# Minibinder design against a CGNR zinc finger protein

The target is a CGNR zinc finger domain-containing protein from Euzebya, possibly one domain of it. The site spans several helices, a strand and neighbouring loops. All structures and binding effects here are model predictions, and experiments might show something different.

Target sequence: MDYGHYTTRTMAETVGLANALANADETPDDDVIRDLVKRFEVGDDPLDIDGLSHLAGRLRQVFTAEALDEKVRVLNDLIALYQPHPHVVDHDGQGYHMHYVPPSAGHLRCIGASMTMALALVLCDYGADRLGVCPACDDVFVDTTRNGRQRFCSRTCANRVHVAAHRARSSGGDEA

Starting 78-residue binder: PLFDPPDNVDLDMLFALNDALEEVGDPDNLDDDDLRRVLRLLVADEGRAATFTVADVRAVVDMWAFISHGGRHLWRRR

This is the structural model for those sequences.
Amino acid sequence: MDYGHYTTRTMAETVGLANALANADETPDDDVIRDLVKRFEVGDDPLDIDGLSHLAGRLRQVFTAEALDEKVRVLNDLIALYQPHPHVVDHDGQGYHMHYVPPSAGHLRCIGASMTMALALVLCDYGADRLGVCPACDDVFVDTTRNGRQRFCSRTCANRVHVAAHRARSSGGDEA
Amino acid sequence: PLFDPPDNVDLDMLFALNDALEEVGDPDNLDDDDLRRVLRLLVADEGRAATFTVADVRAVVDMWAFISHGGRHLWRRR
């Protein structure tokens, strides 16, 4: 498995899993979950939904924890649990680089180790302030603005809060 | 690097991509000409830019959308 090769893509899958399994009202259909993790080549094997939901919840805690030392503690717990296995490879002659995916581990450990490392790299290289929680829908996101000022996961969520605030200030609305 | 380096999460590329998307238009509604404009904003050297396709740019925009938007519109498709 070649998951360490595309760590930014793994971060995208991490955000997707955390939102789909730890912030959704209902567990998504298996096909949705398989698509989120398709790079990990689960194929037709049974999904470990309980394991993936536990992983998603802990990944989400890294975003939602208020204190930096709690974010770091959750990350270190994840590292201990999934045991990323750093090693140097030259995949397809593209030069030597790091992989974090243990070659003999089951799917959950490969997914967990890869996603934990992606999140840890963002925190260490860019800071915990990049790890956002949307105040409208509680989805997690990574702030990709240059100025670090993203407050909502989407313009739709930002507009929803703005419309609700405008309605709350209207005296009686349409009933008057 | 412009695209996903093997052993890093490249938020600097995503910062540049976010800036380009704000200039070009609605990232949920980009046609091929819009994606070519995004590419030209990200890669100044025309020789290097020619090595990338519209599909390459679309893949990076989709990755950006997962990271910054939670992925809902990409995986829910409704």
């Amino acid at each position: 498995m070649d998951y360490g090769h595309y760590t930014t893509r793994t971060m995208a899958e991490t955000v997707g899993l955390a939102n789909a399994l730890a912030n959704a009202d209902e567990t998504p259909d298996d096909d949705v979950i398989r698509d989120l993790v398709k790079r990990f080549e689960v194929g037709d094997d049974p999904l470990d939904i309980d394991g993936l939901s536990h992983l998603a919840g802990r990944l989400r805690q890294v975003f939602t924890a208020e204190a930096l030392d709690e974010k770091v503690r959750v990350l270190n717990d994840l590292i201990a649990l999934y045991q990323p296995h750093p090693h140097v490879v030259d995949h397809d002659g593209q030069g030597y680089h790091m992989h974090y995916v243990p070659p003999s581990a089951g799917h959950l450990r490969c997914i967990g180790a890869s996603m934990t490392m992606a999140l840890a790299l963002v925190l260490c290289d860019y800071g915990a302030d990049r790890l956002g929680v949307c105040p409208a829908c509680d989805d997690v996101f990574v702030d990709t603005t240059r100025n670090g000022r993203q407050r909502f996961c989407s313009r739709t969520c930002a507009n929803r809060v703005h419309v609700a605030a405008h309605r709350a200030r209207s005296s009686g609305g349409d009933e008057a | 690097p412009l695209f996903d380096p093997p052993d890093n999460v490249d938020l600097d590329m995503l910062f540049a991509l976010n800036d380009a998307l704000e200039e070009v238009g609605d990232p949920d509604n980009l046609d091929d000409d819009d994606l070519r404009r995004v590419l030209r904003l990200l890669v100044a050297d025309e020789g290097r830019a020619a090595t990338f396709t519209v599909a390459d740019v679309r893949a990076v925009v989709d990755m950006w959308a997962f990271i910054s938007h939670g992925g809902r519109h990409l995986w829910r498709r409704r």

Each candidate mutates the baseline, the best binder so far.

## F to V at position 15, N to Q at 18, M to A at 63

These mutations render the binder far less potent in prediction, with no reliable pose. In the baseline, F15 lies against target Y126, R130 and T144–R146, N18 against target T144, and M63 against target T8 and R9. Shrinking two hydrophobic side chains plausibly empties both patches.

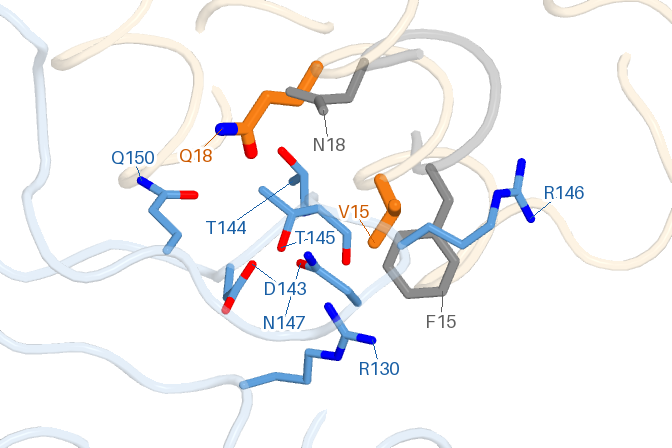
F to V at position 15 and N to Q at 18, overlaid on the earlier pose near target R130 and T144–R146, with old side chains gray, new ones orange and target residues blue. Throughout, dashed lines are the polar contacts of just the one model drawn; only those that persist from model to model count as bonds in the text.

## D to E at position 19, I to F at 67, S to Y at 68

Predicted affinity stands far below the baseline's, and placement is uncertain. Binder D19 forms a salt bridge with target R146, while the backbones of I67 and S68 hydrogen-bond to target V142 and Q150. Two rings may crowd this close approach.

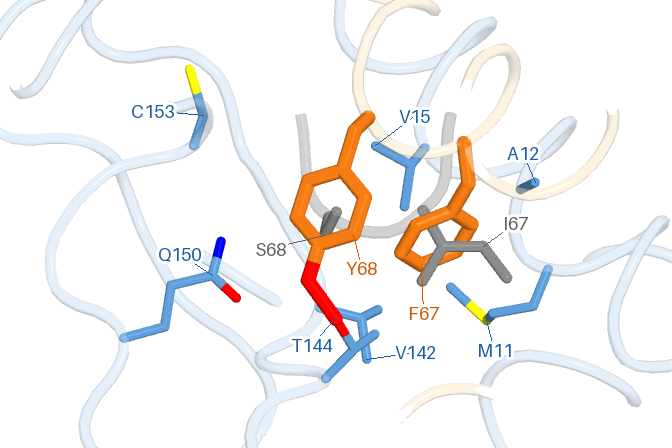
I to F at position 67 and S to Y at 68, near target A12, V142 and Q150.

## D to A at position 7, A to R at 55, I to V at 67

These presumably make the binder superior, and it becomes the baseline. V67 keeps the backbone bond to target V142 and adds contact with target M11. A7 only grazes the target, and R55 makes no lasting contact. The pose shifts: binder L2 reaches target D35 and L36, while V9 loses packing. No single mutation can be credited.

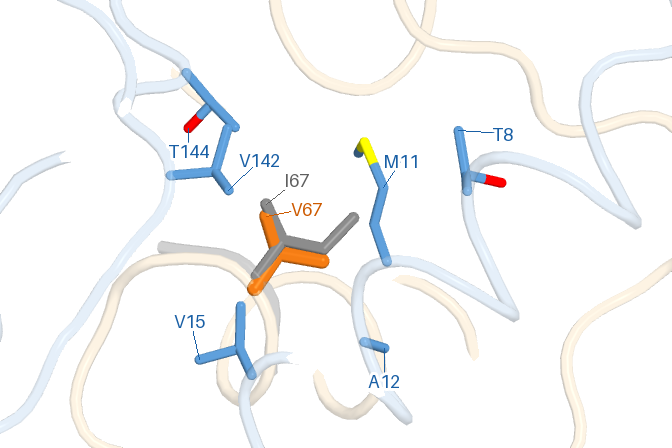
I to V at position 67, beside target M11, A12 and V142.

## A to R at position 7, D to L at 26, D to E at 45

If tested, this candidate should finish far behind the baseline. R7 gains a salt bridge to target D92, E45 keeps the one to target R146, and L26 remains peripheral. Binder L2 loses its grip on target L36, but the contacts hardly explain so large a drop.

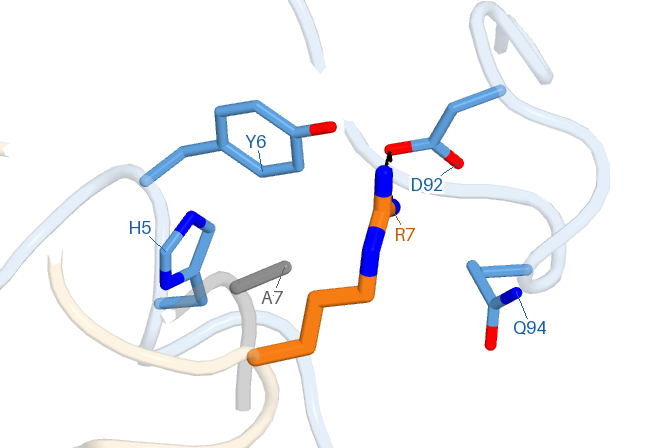
A to R at position 7, near target D92 and Q94.

## L to R at position 2, F to N at 3, F to H at 15, V to F at 67

Should these be adopted, the target is expected to be held much more weakly. No dependable pose emerges. Polar residues replace L2 (on target L36), F3 (on target A12) and F15, probably sacrificing hydrophobic burial, and position 67 again receives a ring.

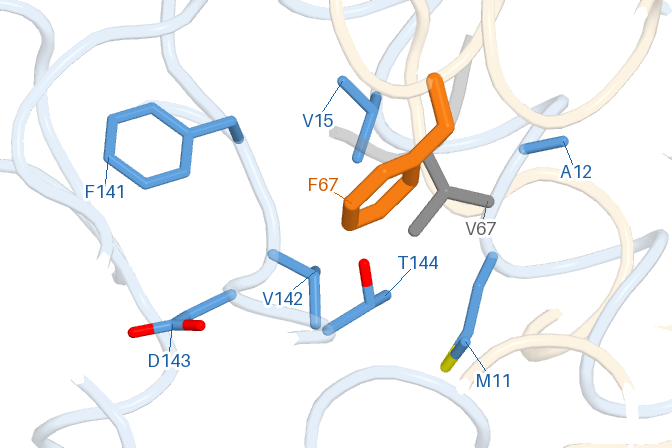
V to F at position 67, overlaid on the earlier pose near target A12 and V142.

## D to N at position 4, A to S at 7, A to L at 16

These render the binder less potent in the model. S7 gains hydrogen bonds to target H5 and Q94, but neutral N4 loses the salt bridge to target R9. L16 makes no steady contact, and binder D45 loses its bridge to target R146. The lost charge pairs may outweigh the gains.

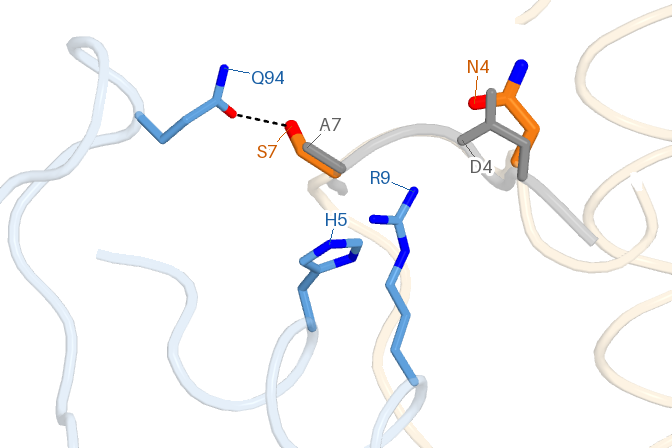
A to S at position 7 and D to N at 4, with target H5, R9 and Q94.

## V to F at position 9, W to I at 75

Computed affinity falls below the baseline's. F9 adds a backbone bond to target H5. I75 keeps target A20 and V32 and touches G16, but loses P28, suggesting that tryptophan's broad ring spans this surface better.

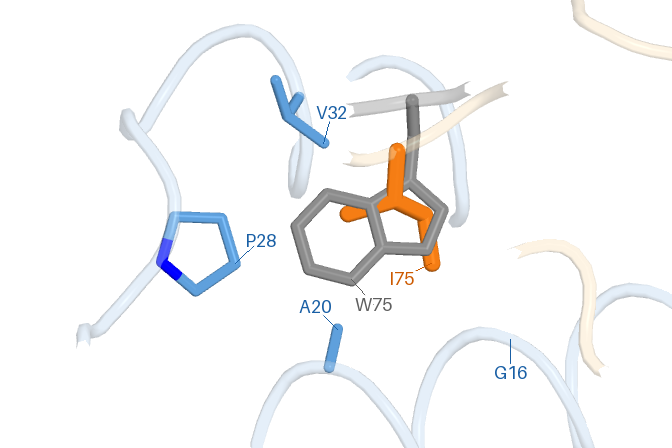
W to I at position 75, beside target G16, A20, P28 and V32.

## L to F at position 11, A to S at 16, E to Q at 46, G to P at 47

This candidate is predicted to be the superior binder and becomes the baseline. F11 keeps leucine's contacts with target T8, M11 and Y126 and adds V122 and V142, apparently filling a hydrophobic patch more fully. S16 hydrogen-bonds to target R146, which alanine only brushed. Either could contribute, while Q46 and P47 stay off the interface.

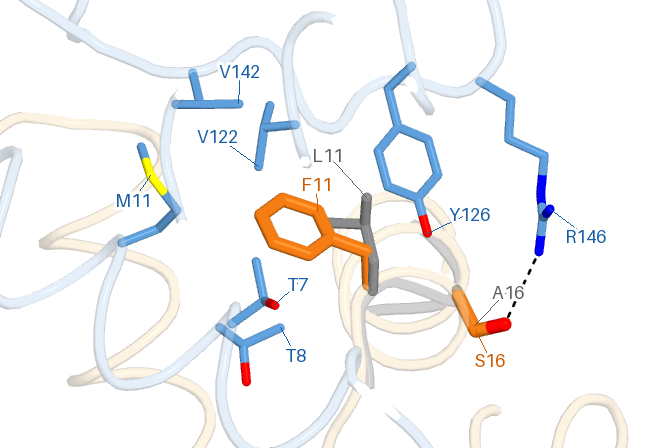
L to F at position 11 and A to S at 16, with target M11, V122, Y126 and R146.

## P to F at position 6, F to P at 15, D to A at 19, F to W at 66

This set should come out far behind, and it yields no trustworthy pose. Proline removes the F15 ring and may disrupt the first helix, while A19 cannot pair with target R146. W66 may overfill the space against target A12, G16 and L36. Binder P6 has no steady contact to lose.

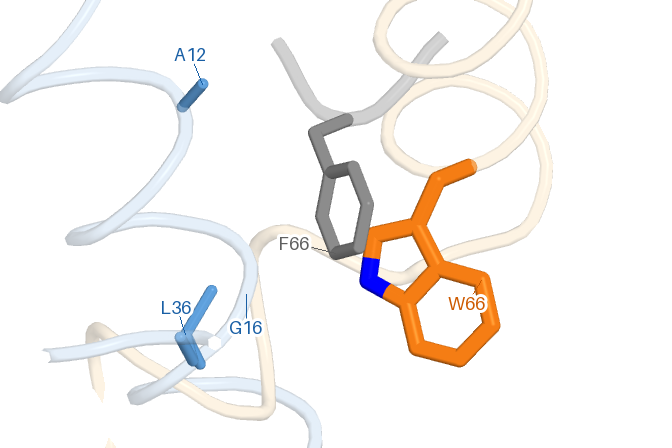
F to W at position 66, overlaid on the earlier pose by target A12, G16 and L36.

## F to Y at position 3, F to Y at 15

With these, the modelled hold on the target is much weaker. Y3 leaves target A12, and neighbouring L2 loses packing. Y15 trades target Y126 for T145. Even an added hydroxyl seems unwelcome at one or both positions.

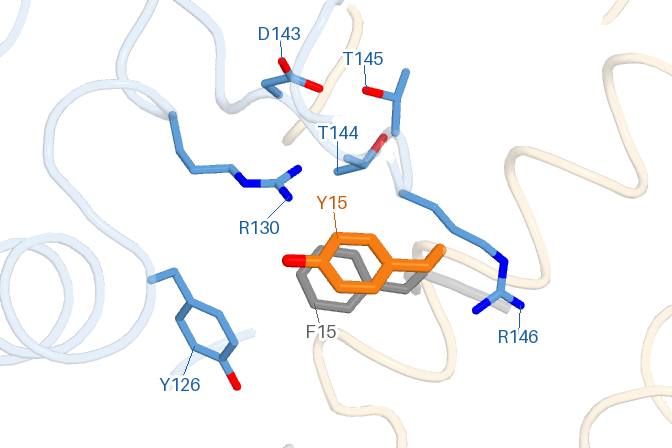
F to Y at position 15, with target Y126, R130 and T144–R146.

## A to V at position 7, N to K at 18, R to K at 72

These sharply reduce predicted potency. V7 stays marginal, and K18 loses the hydrogen bond to target T144. K72 keeps the salt bridge to target D139 but drops the bond to target N19's backbone. Lysine may lack the hydrogen-bonding geometry of the residues it replaces.

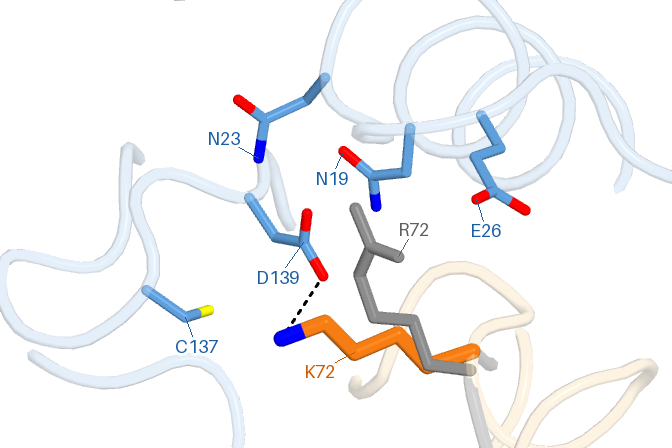
R to K at position 72, near target N19 and D139.

## D to E at position 12, A to M at 65

Expected affinity stands above the baseline's, and both are carried forward. The longer E12 just reaches target Y126 and R146, while M65 makes no stable contact. Binder G70 and W75 gain contacts with target N19, so the benefit may be indirect.

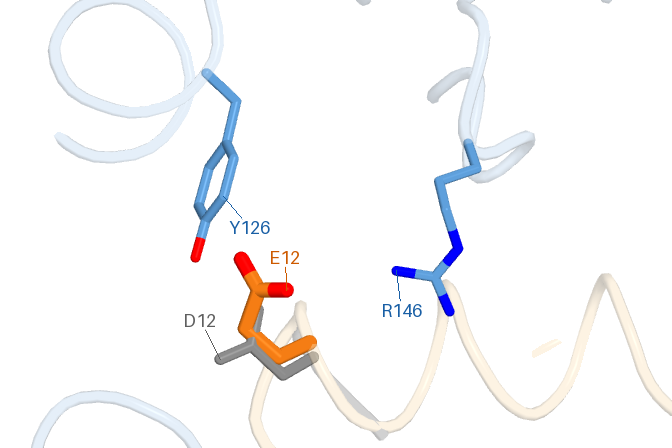
D to E at position 12, near target Y126 and R146.

## F to Y at position 3, F to H at 11, E to I at 12, E to N at 22

These presumably make the binder far inferior, and its position is unresolved. H11 brings a polar ring to the patch around target M11 and V122, and Y3 again replaces the phenylalanine on target A12. The replaced glutamates only skim the target, so they seem less likely causes.

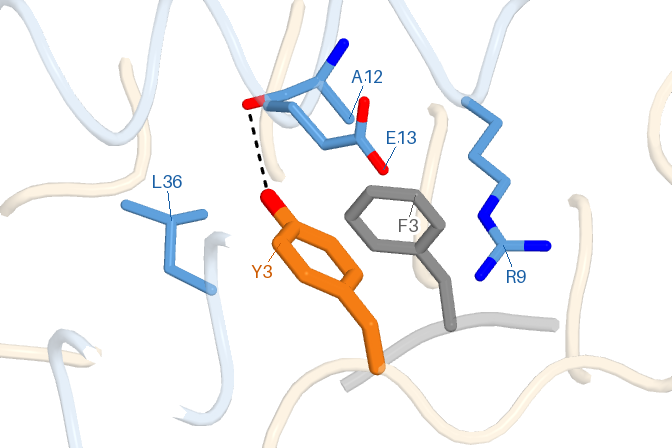
F to Y at position 3, near target A12 and E13.

## S to T at position 16, F to N at 66

If tested, this pair should trail the baseline badly. T16 preserves the hydrogen bond to target R146. Small, polar N66 keeps only target A12, losing G16 and L36, which makes it the likelier cause.

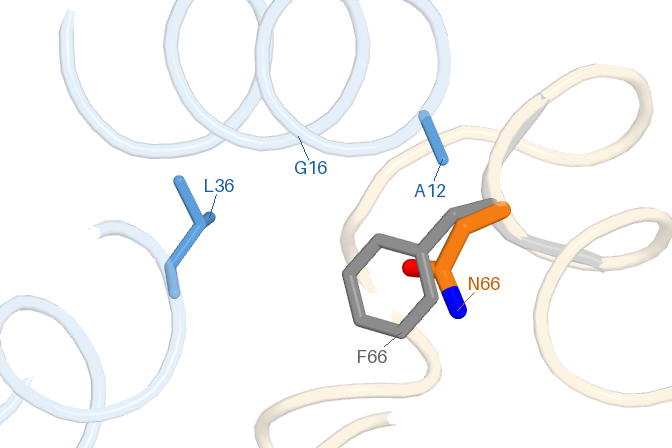
F to N at position 66, with target A12, G16 and L36.

## D to E at position 28, T to G at 51, A to G at 59

With these, the target is predicted to be held more tightly, giving a new baseline. E28 brushes target S154 and T156, and neither glycine makes lasting contact. Binder S68 gains a hydrogen bond to target V142, while R72 loses one to target N23. The contacts leave the gain largely unexplained.

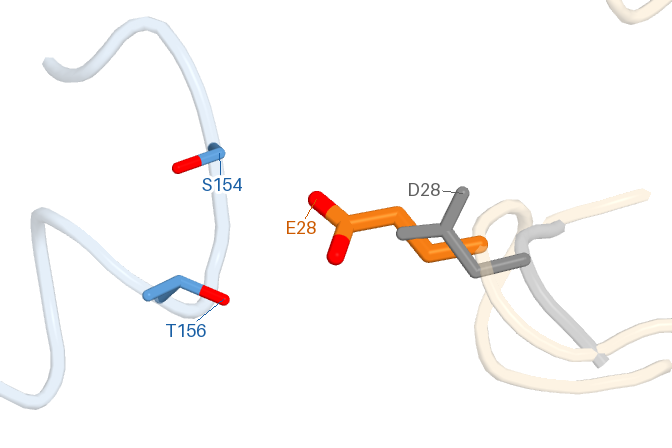
D to E at position 28, near target S154 and T156.

## N to S at position 18, M to F at 63

These render the binder much less potent in prediction. The shorter S18 withdraws from target T144 and T145. F63 adds target A12 to methionine's contacts, but binder S68 loses its bond to target V142. The rigid ring may fit less well than a flexible chain.

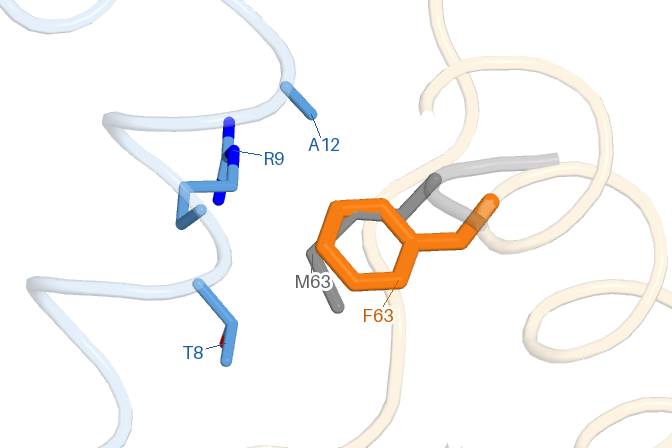
M to F at position 63, against target T8, R9 and A12.

## P to A at position 1, E to K at 22, F to L at 66

Modelled affinity stands below the baseline's. Binder A1 and K22 have little or no target contact. L66 keeps target A12 and G16 but misses L36, suggesting that hydrophobicity without phenylalanine's reach is insufficient.

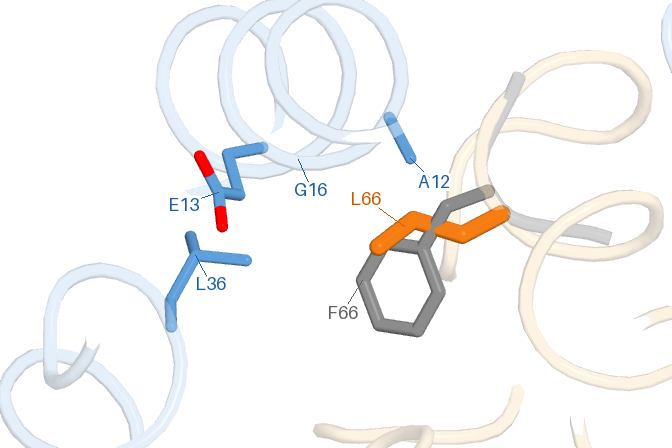
F to L at position 66, with target A12, G16 and L36.

## What the predictions favor

The best design is the baseline that introduces E28, G51 and G59. It also carries A7, F11, E12, S16, Q46, P47, R55, M65 and V67. Its predicted binding is far better than the starting binder's, with a confidently modelled interface.

Final sequence: PLFDPPANVDFEMLFSLNDALEEVGDPENLDDDDLRRVLRLLVADQPRAAGFTVRDVRGVVDMWMFVSHGGRHLWRRR

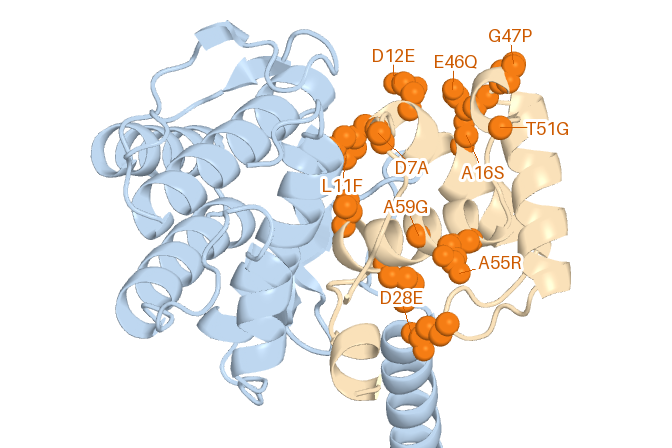
The final complex, with the target pale blue, the binder pale orange and changed side chains as orange spheres.

Mutations always come in groups here, so these preferences are inferences. The predictions favor phenylalanine at binder position 11 (against target M11, V122 and Y126), 15 (target Y126, R130, T144 and R146), 66 (target A12, G16 and L36) and 3 (target A12). Binder L2, M63 and W75 extend the hydrophobic cover. Position 67 suits a compact aliphatic residue whose backbone pairs with target V142, next to a small hydrogen-bonding S68.

Among polar contacts, they favor binder S16, D19 and D45 around target R146, N18 against target T144, and R72 bridging target D139 and N19. They argue against rings at binder positions 63, 67 and 68, polar or smaller replacements for the phenylalanines, and trading established contacts for new peripheral bonds.